# Changing an antibody against an Atopomonas protein

The target is a putative polyhydroxyalkanoic acid system protein from Atopomonas, possibly a single domain: MAIRIERDHALGLDEARNRAEQLAAKLAQKFDVRYRWEGNTLQFKRSGVDGKIDVAEHRIALFMSLGLMLAPLAGTIRGEIEKTLDQWLEE

The starting antibody Fv has these heavy and light chains: VH: QVQLVQSGGGVVQPRRSLRLSCAASGFTFSDHSMHWVRQAPGKGLEWVAVIIRKGGDEYYADSVKGRFTVSRDNSKNTLYLQMNSLRAEDTSVYYCARSGIRYDPRTGRYIRDHTWGQGTLVTVSS VL: QPVLTQPPSASGSPGQRVTISCSGSSSNIGKTGINWYQQLPGTAPKLLIYSNKNRPSGVPDRFSGSKSGTSASLAISGLQSEDEAVYYCAARMLLDHIVYVFGGGTKLTVL

Backbone model:
Amino acid sequence: MAIRIERDHALGLDEARNRAEQLAAKLAQKFDVRYRWEGNTLQFKRSGVDGKIDVAEHRIALFMSLGLMLAPLAGTIRGEIEKTLDQWLEE
Amino acid sequence: QVQLVQSGGGVVQPRRSLRLSCAASGFTFSDHSMHWVRQAPGKGLEWVAVIIRKGGDEYYADSVKGRFTVSRDNSKNTLYLQMNSLRAEDTSVYYCARSGIRYDPRTGRYIRDHTWGQGTLVTVSS
Amino acid sequence: QPVLTQPPSASGSPGQRVTISCSGSSSNIGKTGINWYQQLPGTAPKLLIYSNKNRPSGVPDRFSGSKSGTSASLAISGLQSEDEAVYYCAARMLLDHIVYVFGGGTKLTVL
């Protein structure tokens, strides 16, 4: 099961990286997963989850691949990420 | 072009209710998060509430939580603030505000674009 | 105690540069971007700076913003009489839910 979400933004790269890391920390706490930066991409990896957040000057793109154990939760996970990203666009 | 026109203000007694309206035009209403911000006479700005675009989640300042409800009717392009259990400290000019981004073809960049209504006075007085 | 602290007033003469400070904490300015709003007398506020340093369309480049640690600054160069207004900084308080706060405002007088 794959989750793909993209959003345009006006934050600029530095602030978008800051917000992306805060989203990643929230997800890490909720799903007990670790994350790290590779350039402008946050990487997530744990058994059953493979994901990334690509951060650019005017766009953020999130991809997550969910294994069988988490696939039934894909809709809930997608909804929560979309809610958080839409909150990011509020300032 | 983009306009937010407010109505519903006035004088009201404490512990009563009042509903403010903010009519939108010149943009796709459902694509934008909408805020309420208030300003007591002679005082600074205080954020009150937001209703987020798309999913419609609502968030409130602690000072109004449990008493105020923000809502929207996309078919009427109208934002509302239901104010219950009003107190003297709620006396303020209330502004609605649109937040969001737009593409600027001149620069090829997305920019933040905010629009505010004209404000409406609510006076809570015995 | 206000969450975001601004000086209550500032002043300058036409053509001068003025700065307005905004002090917060690691839980707001340290974690989120800061906006600046201009409120001319008798009018609604207007977004002046967003995400620390970005200008909306129609805001001249003599307005600039910066952030360092838990403090932010709005700078106005080439001061003009129409810049006389109240200036507010604003930020989000927490990222696990949305709470927005304004500073107390700084009244700028052009001498």

The target site joins two helical stretches, around Glu15 to Gln22 and Lys83 to Glu90, with strand residues Arg7 and Asp8 and loop residues including Ala10, Gly12, Glu57, His58 and Glu91. Numbering runs sequentially along each chain, without an antibody scheme. All structures and binding changes here are computed, not measured.

## Heavy-chain Tyr59 to Leu; light-chain Tyr50 to Ile, Ser51 to Lys

If I introduce heavy-chain tyrosine 59 to leucine, with light-chain tyrosine 50 to isoleucine and serine 51 to lysine, does predicted binding go down?

Yes, sharply, and no reliable pose emerges. Originally, Tyr59 hydrogen-bonds to the target's Gln87, Tyr50 rests on its Ala10, and Ser51 hydrogen-bonds to its Glu91. Leucine cannot make tyrosine's bond, but any of the changes could be responsible.

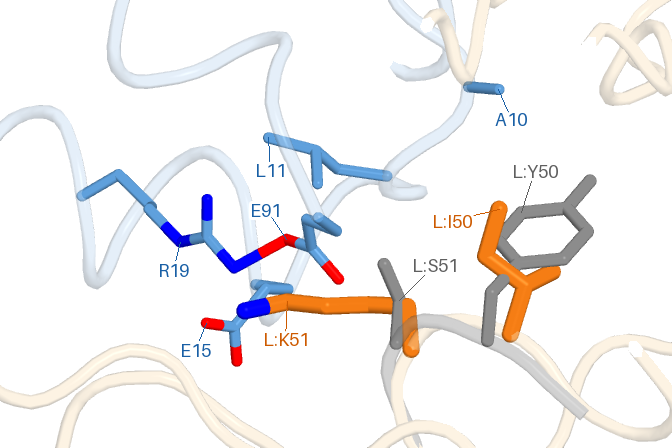
Light-chain Ser51 to Lys and Tyr50 to Ile are overlaid on the earlier pose near target Ala10, Leu11 and Glu91, with old side chains gray, new ones orange and target residues blue. Each close-up shows one of several predicted models, with close polar atoms joined by dashes; the discussion ignores those that don't recur across predictions.

## Heavy-chain Tyr110 to Phe; light-chain Tyr100 to Lys

Is heavy-chain tyrosine 110 to phenylalanine, with light-chain tyrosine 100 to lysine, expected to enhance or reduce affinity?

It is expected to enhance it, and this becomes the working design. Phe110 gives up a hydrogen bond to the target's Asp8 but packs against Ala10 as well as Asp8 and His58. At light-chain 100, a backbone partner shifts from target Glu90 to Glu91, and lysine's positive charge plausibly suits that acidic patch. Either change may supply the gain.

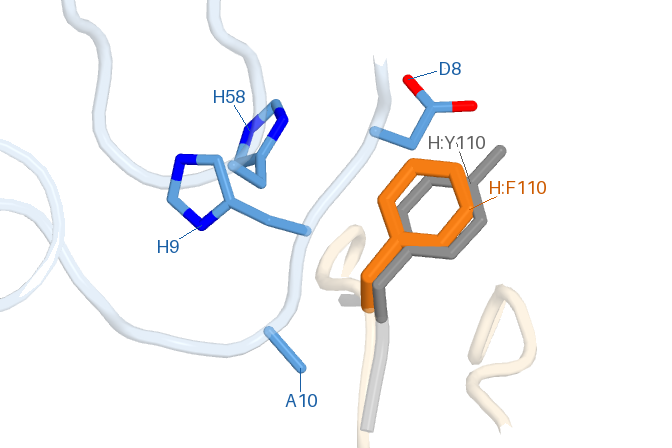
Heavy-chain Tyr110 to Phe is shown with target Asp8, Ala10 and His58.

## Heavy-chain Gly108 to Thr, Phe110 to Ser; light-chain Lys31 to Thr

Good or bad for predicted binding: heavy-chain glycine 108 to threonine and phenylalanine 110 to serine, plus light-chain lysine 31 to threonine?

Very bad, leaving no trustworthy pose. Serine is probably too small to replace phenylalanine's packing. However, Gly108 grazes the target's His58, and the Lys31 backbone bonds to its Asn18 and Gln22, so those changes may also matter.

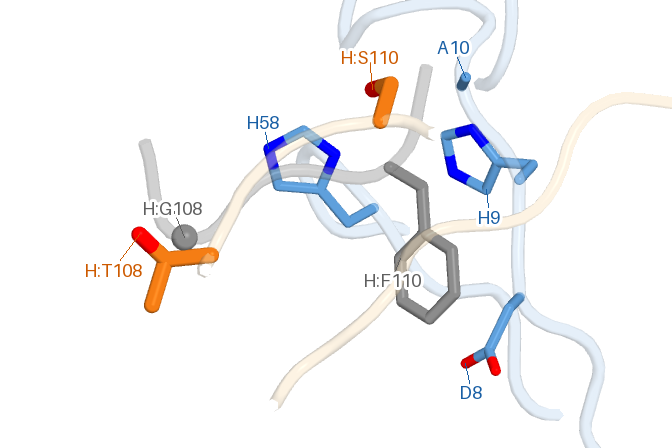
Heavy-chain Phe110 to Ser and Gly108 to Thr appear beside target Asp8, Ala10 and His58.

## Heavy-chain Phe110 to Met

Where does heavy-chain phenylalanine 110 to methionine stand against the working design in predicted binding?

Level, so phenylalanine stays. Methionine keeps the packing on the target's Asp8 and His58, though not Ala10. An aromatic ring appears unnecessary here.

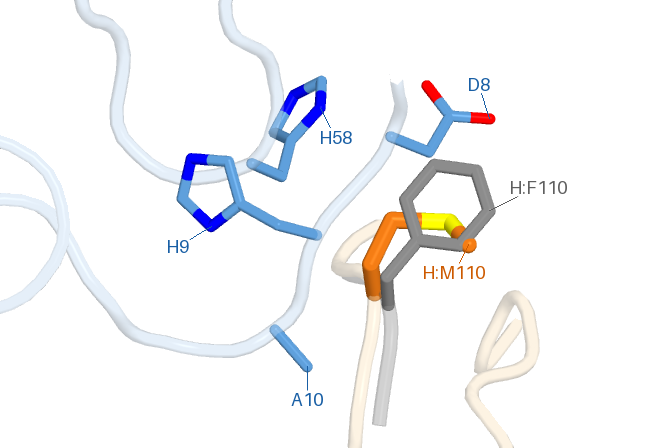
Heavy-chain Phe110 to Met is shown with target Asp8, Ala10 and His58.

## Heavy-chain Ser99 to Ile; light-chain Asp96 to Asn, Ile98 to Val

Does heavy-chain serine 99 to isoleucine, with light-chain aspartate 96 to asparagine and isoleucine 98 to valine, strengthen the predicted hold?

No, it weakens greatly, with no dependable pose. The changes remove Ser99's hydroxyl, which bonds to the target's Glu90, neutralize Asp96, which pairs with its Lys26, and shorten Ile98, which lies against its Gln87 and Glu90. Their effects cannot be separated.

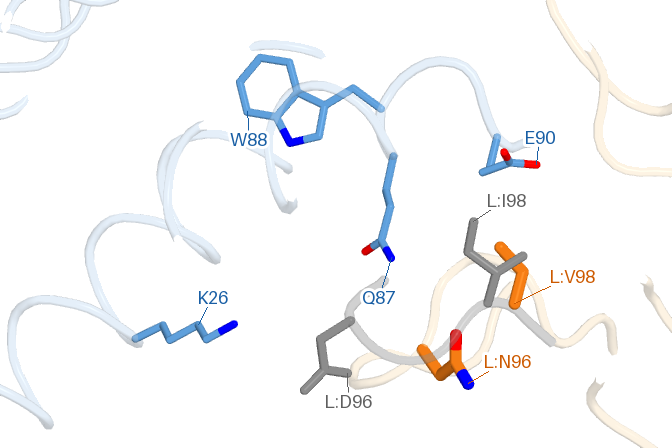
Light-chain Ile98 to Val and Asp96 to Asn appear with target Lys26, Gln87, Trp88 and Glu90.

## Heavy-chain Ser99 to Asp, Arg109 to Tyr

If I introduce heavy-chain serine 99 to aspartate and arginine 109 to tyrosine, does predicted binding go down?

Yes, steeply, and the pose becomes uncertain. Aspartate would bring negative charge to the target's Glu90, while tyrosine cannot keep arginine's salt bridge to its Glu57. Both plausibly hurt.

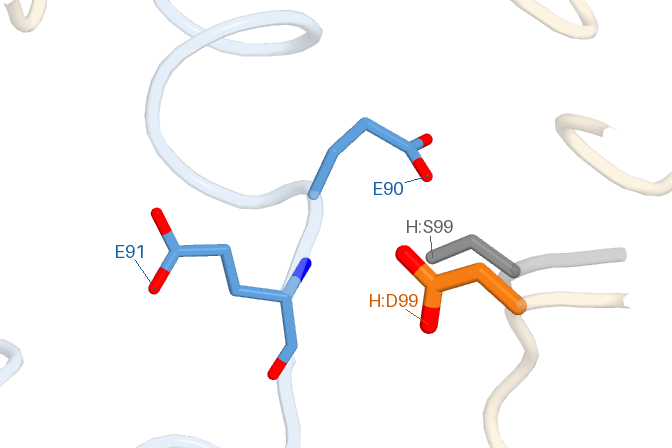
Heavy-chain Ser99 to Asp is shown near target Glu90 and Glu91.

## Heavy-chain Phe110 to Leu; light-chain Tyr50 to Trp

Is heavy-chain phenylalanine 110 to leucine, with light-chain tyrosine 50 to tryptophan, expected to enhance or reduce affinity?

It is expected to reduce it. Leu110 keeps the target's Ala10 and His58 but loses Asp8, and Trp50 simply retains tyrosine's contact with Ala10. Light-chain backbone bonds to target Asn18, Gln22 and Trp88 vanish, perhaps outweighing a new salt bridge from heavy-chain Arg112 to target Glu91.

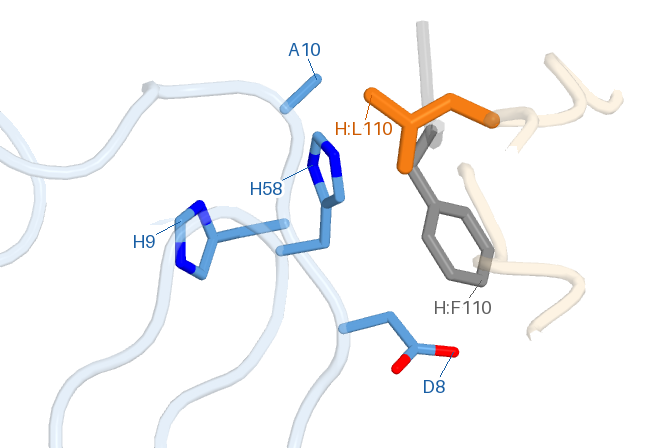
Heavy-chain Phe110 to Leu is shown with target Asp8, Ala10 and His58.

## Light-chain Asn54 to Tyr

Good or bad for predicted binding: light-chain asparagine 54 to tyrosine?

Very good, and it joins the working design. Asparagine's hydrogen bond to the target's Leu11 backbone gives way to tyrosine packing on Gly12. Glycine has no side chain, so it likely offers a ring an open surface. Light-chain Ser51 now bonds to the Leu11 backbone, and light-chain Lys67 gains a salt bridge to target Glu15.

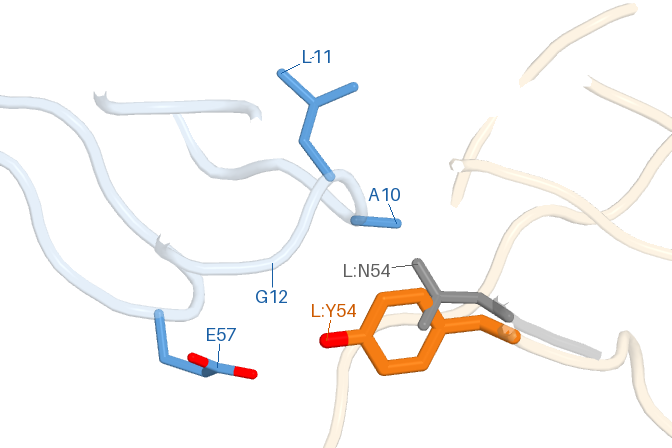
Light-chain Asn54 to Tyr is shown beside target Ala10, Leu11 and Gly12.

## Heavy-chain Arg109 to Leu; light-chain Tyr54 to Ser

Where does heavy-chain arginine 109 to leucine, with light-chain tyrosine 54 to serine, stand in predicted binding?

Far behind the working design. Leucine still meets the target's His58 but cannot pair with Glu57. Serine loses the contact with target Gly12, and the bridge from light-chain Lys67 to target Glu15 disappears. Both changes may contribute.

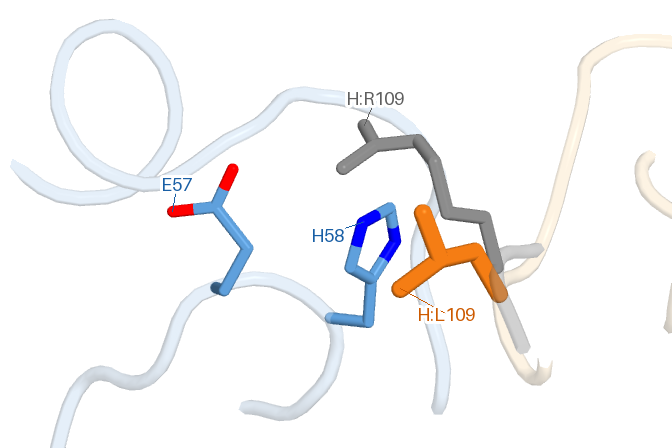
Heavy-chain Arg109 to Leu is shown with target Glu57 and His58.

## Heavy-chain Phe110 to Met, His114 to Gln; light-chain Arg92 to Met

Does heavy-chain phenylalanine 110 to methionine and histidine 114 to glutamine, plus light-chain arginine 92 to methionine, strengthen the predicted hold?

Yes, and all three are carried forward. Met110 preserves phenylalanine's contacts, while Gln114 loses histidine's faint touch on the target's Glu91. Met92 trades a bond to the target's Gln87 backbone for packing on Glu91, and removes a positive charge near its Arg19. Heavy-chain Arg53 also gains a salt bridge to target Glu90. Relief of repulsion is an attractive explanation, but it is not tested alone.

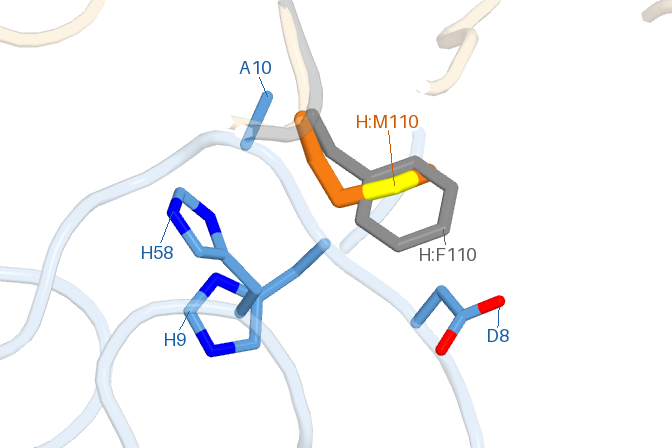
Heavy-chain Phe110 to Met appears among target Asp8, His9, Ala10 and His58.

## Heavy-chain Ser99 to Glu; light-chain Tyr50 to Leu, Leu94 to Met

If I introduce heavy-chain serine 99 to glutamate, with light-chain tyrosine 50 to leucine and leucine 94 to methionine, does predicted binding go down?

Yes, severely, without a credible pose. Glutamate would crowd the target's Glu90 and Glu91 with like charge. The other changes alter packing on target Ala10 (from Tyr50) and on Gln22 and Trp88 (from Leu94), so the cause remains open.

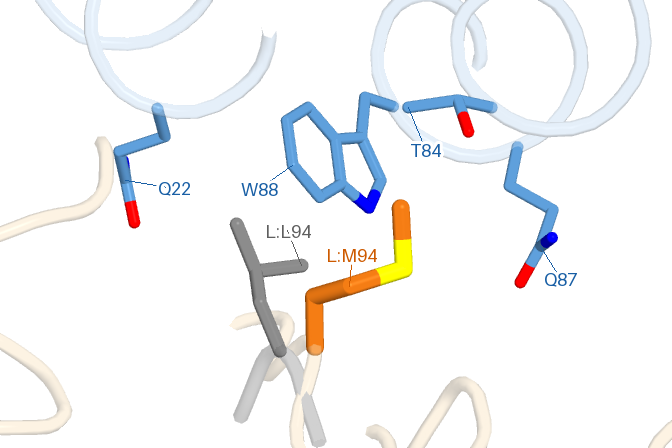
Light-chain Leu94 to Met is overlaid on the earlier pose near target Gln22 and Trp88.

## Heavy-chain Arg53 to Trp

Is heavy-chain arginine 53 to tryptophan expected to enhance or reduce affinity?

It is expected to reduce it greatly. Arginine's salt bridges to the target's Asp86 and Glu90 give way to a hydrogen bond to Glu90. Those charge pairs seem worth more than the cost of sitting near target Arg7.

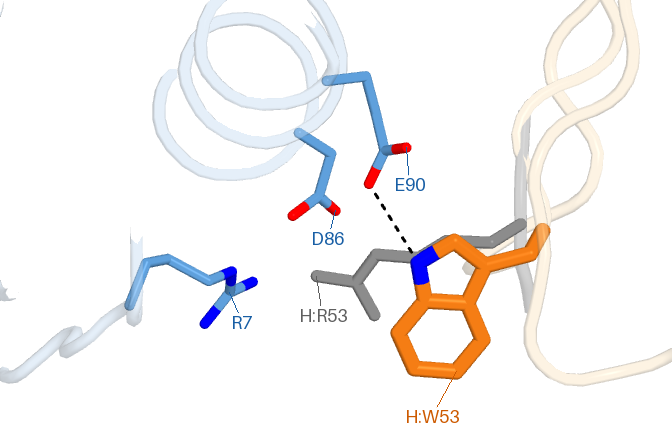
Heavy-chain Arg53 to Trp is shown with target Arg7, Asp86 and Glu90.

## Heavy-chain Lys54 to Gly

Good or bad for predicted binding: heavy-chain lysine 54 to glycine?

Neither, and it is not kept. Neither residue holds a lasting target contact. Bonds around the target's Glu90 and Glu91 rearrange without evident net effect.

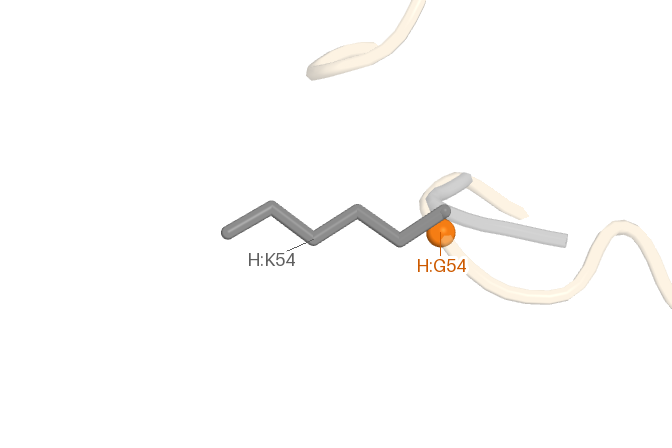
Heavy-chain Lys54 to Gly is shown, with no target residue close enough to draw.

## Heavy-chain Tyr103 to Arg; light-chain Thr32 to Ser

Where does heavy-chain tyrosine 103 to arginine, with light-chain threonine 32 to serine, stand in predicted binding?

Level with the working design, which stays. Arg103 only brushes the target's Asp8, where tyrosine has no stable contact. Ser32 loses threonine's packing on target Arg19 but keeps the backbone hydrogen bond, which needs no particular side chain.

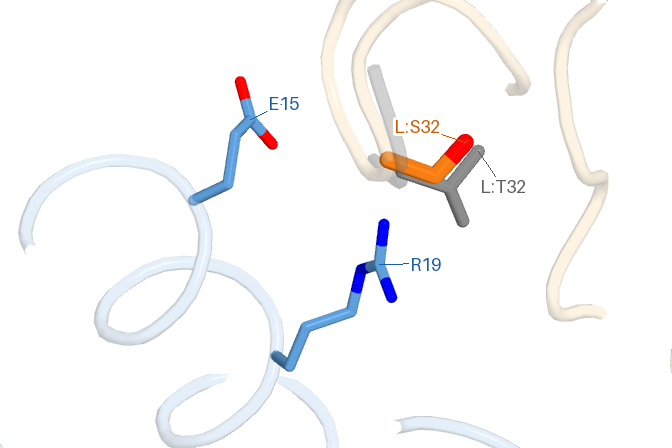
Light-chain Thr32 to Ser is shown near target Glu15 and Arg19.

## Heavy-chain Lys54 to Gly, Tyr103 to Arg; light-chain Thr32 to Ser

Does combining heavy-chain lysine 54 to glycine and tyrosine 103 to arginine with light-chain threonine 32 to serine strengthen the predicted hold?

No, it stays roughly where it is, and none is kept. Gly54 and Arg103 make no lasting contact, and Ser32 again keeps the backbone bond to the target's Arg19.

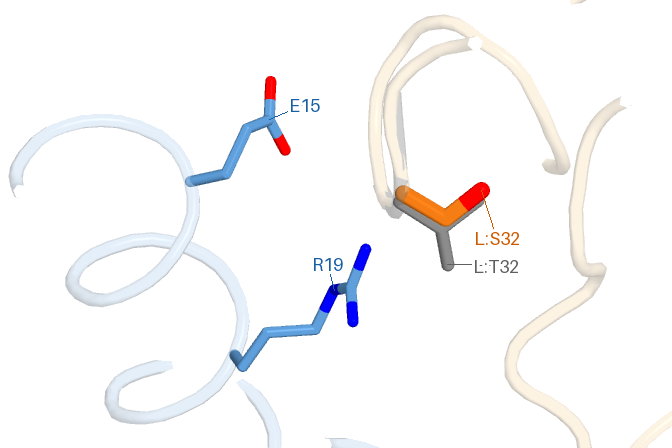
Light-chain Thr32 to Ser appears beside target Glu15 and Arg19.

## Heavy-chain Glu58 to Lys

If I introduce heavy-chain glutamate 58 to lysine, does predicted binding go down?

No, it holds steady, and glutamate stays. Neither side chain engages the target, which probably explains why reversing the charge matters so little.

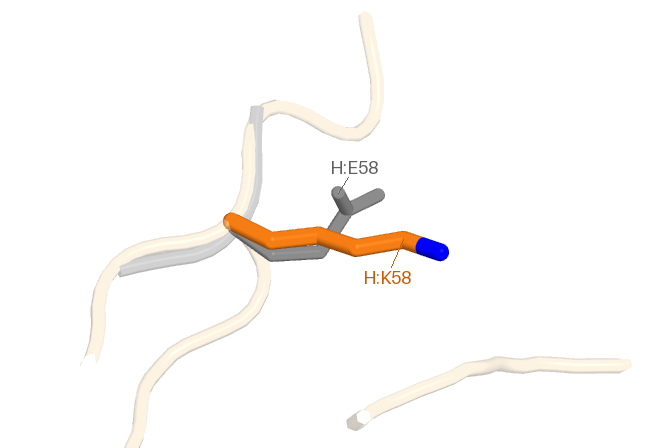
Heavy-chain Glu58 to Lys is shown, with no target residue within drawing range.

## Heavy-chain Asp57 to Thr, Met110 to Tyr; light-chain Tyr54 to Asn

Is heavy-chain aspartate 57 to threonine and methionine 110 to tyrosine, plus light-chain tyrosine 54 to asparagine, expected to enhance or reduce affinity?

A large reduction is expected. Thr57 loses the salt bridge to the target's Lys83. Tyr110 keeps the packing and bonds to target Asp8, but drops a backbone bond to His58. Asn54 leaves target Gly12, undoing an earlier gain and probably explaining part of the fall.

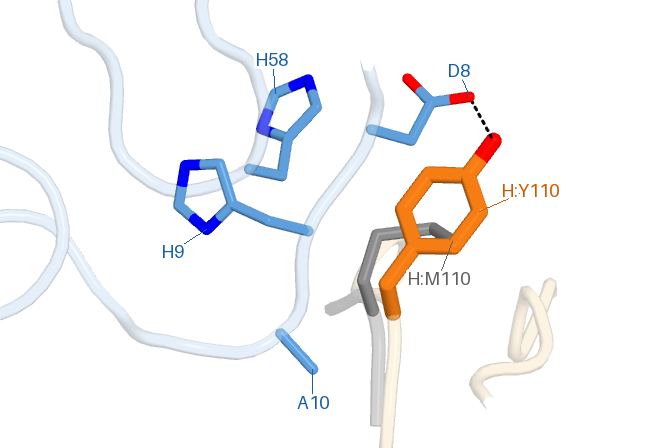
Heavy-chain Met110 to Tyr is shown with target Asp8, Ala10 and His58.

## The resulting design

The best design, predicted to bind far better than the start, carries heavy-chain Met110 and Gln114 with light-chain Tyr54, Met92 and Lys100: VH: QVQLVQSGGGVVQPRRSLRLSCAASGFTFSDHSMHWVRQAPGKGLEWVAVIIRKGGDEYYADSVKGRFTVSRDNSKNTLYLQMNSLRAEDTSVYYCARSGIRYDPRTGRMIRDQTWGQGTLVTVSS VL: QPVLTQPPSASGSPGQRVTISCSGSSSNIGKTGINWYQQLPGTAPKLLIYSNKYRPSGVPDRFSGSKSGTSASLAISGLQSEDEAVYYCAAMMLLDHIVKVFGGGTKLTVL

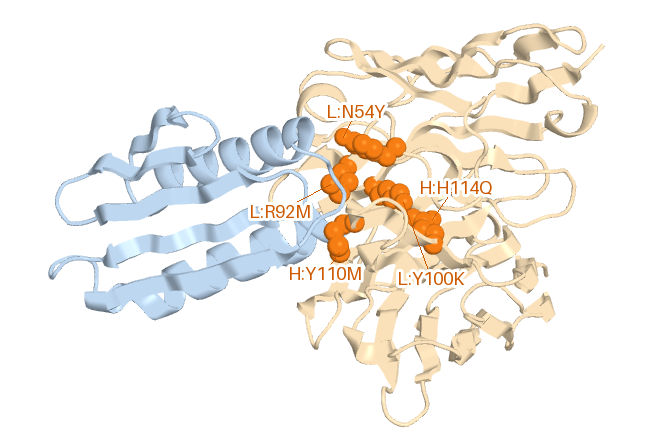
The whole final complex shows the target in pale blue, the binder in pale orange and side chains that differ from the start as orange spheres.

## What does this target want?

The predictions favor positive charge facing its acidic residues: heavy-chain Arg53 at Asp86 and Glu90, heavy-chain Arg109 at Glu57, and light-chain Lys100 and Lys67 at Glu91 and Glu15. Heavy-chain Asp57 complements target Lys83.

They also favor light-chain Tyr54 over target Gly12, and methionine or phenylalanine at heavy-chain 110 against target Asp8 and His58. Uncharged methionine appears to suit light-chain 92. Steps that change only heavy-chain 54, 58 or 103, or light-chain 32, make little difference.

The clearest things to avoid are tryptophan in place of heavy-chain Arg53 and giving up light-chain Tyr54. Replacing heavy-chain Ser99 with something bulky or acidic, or replacing heavy-chain Arg109 or light-chain Tyr50, also looks unfavorable, though that evidence comes only from combined changes.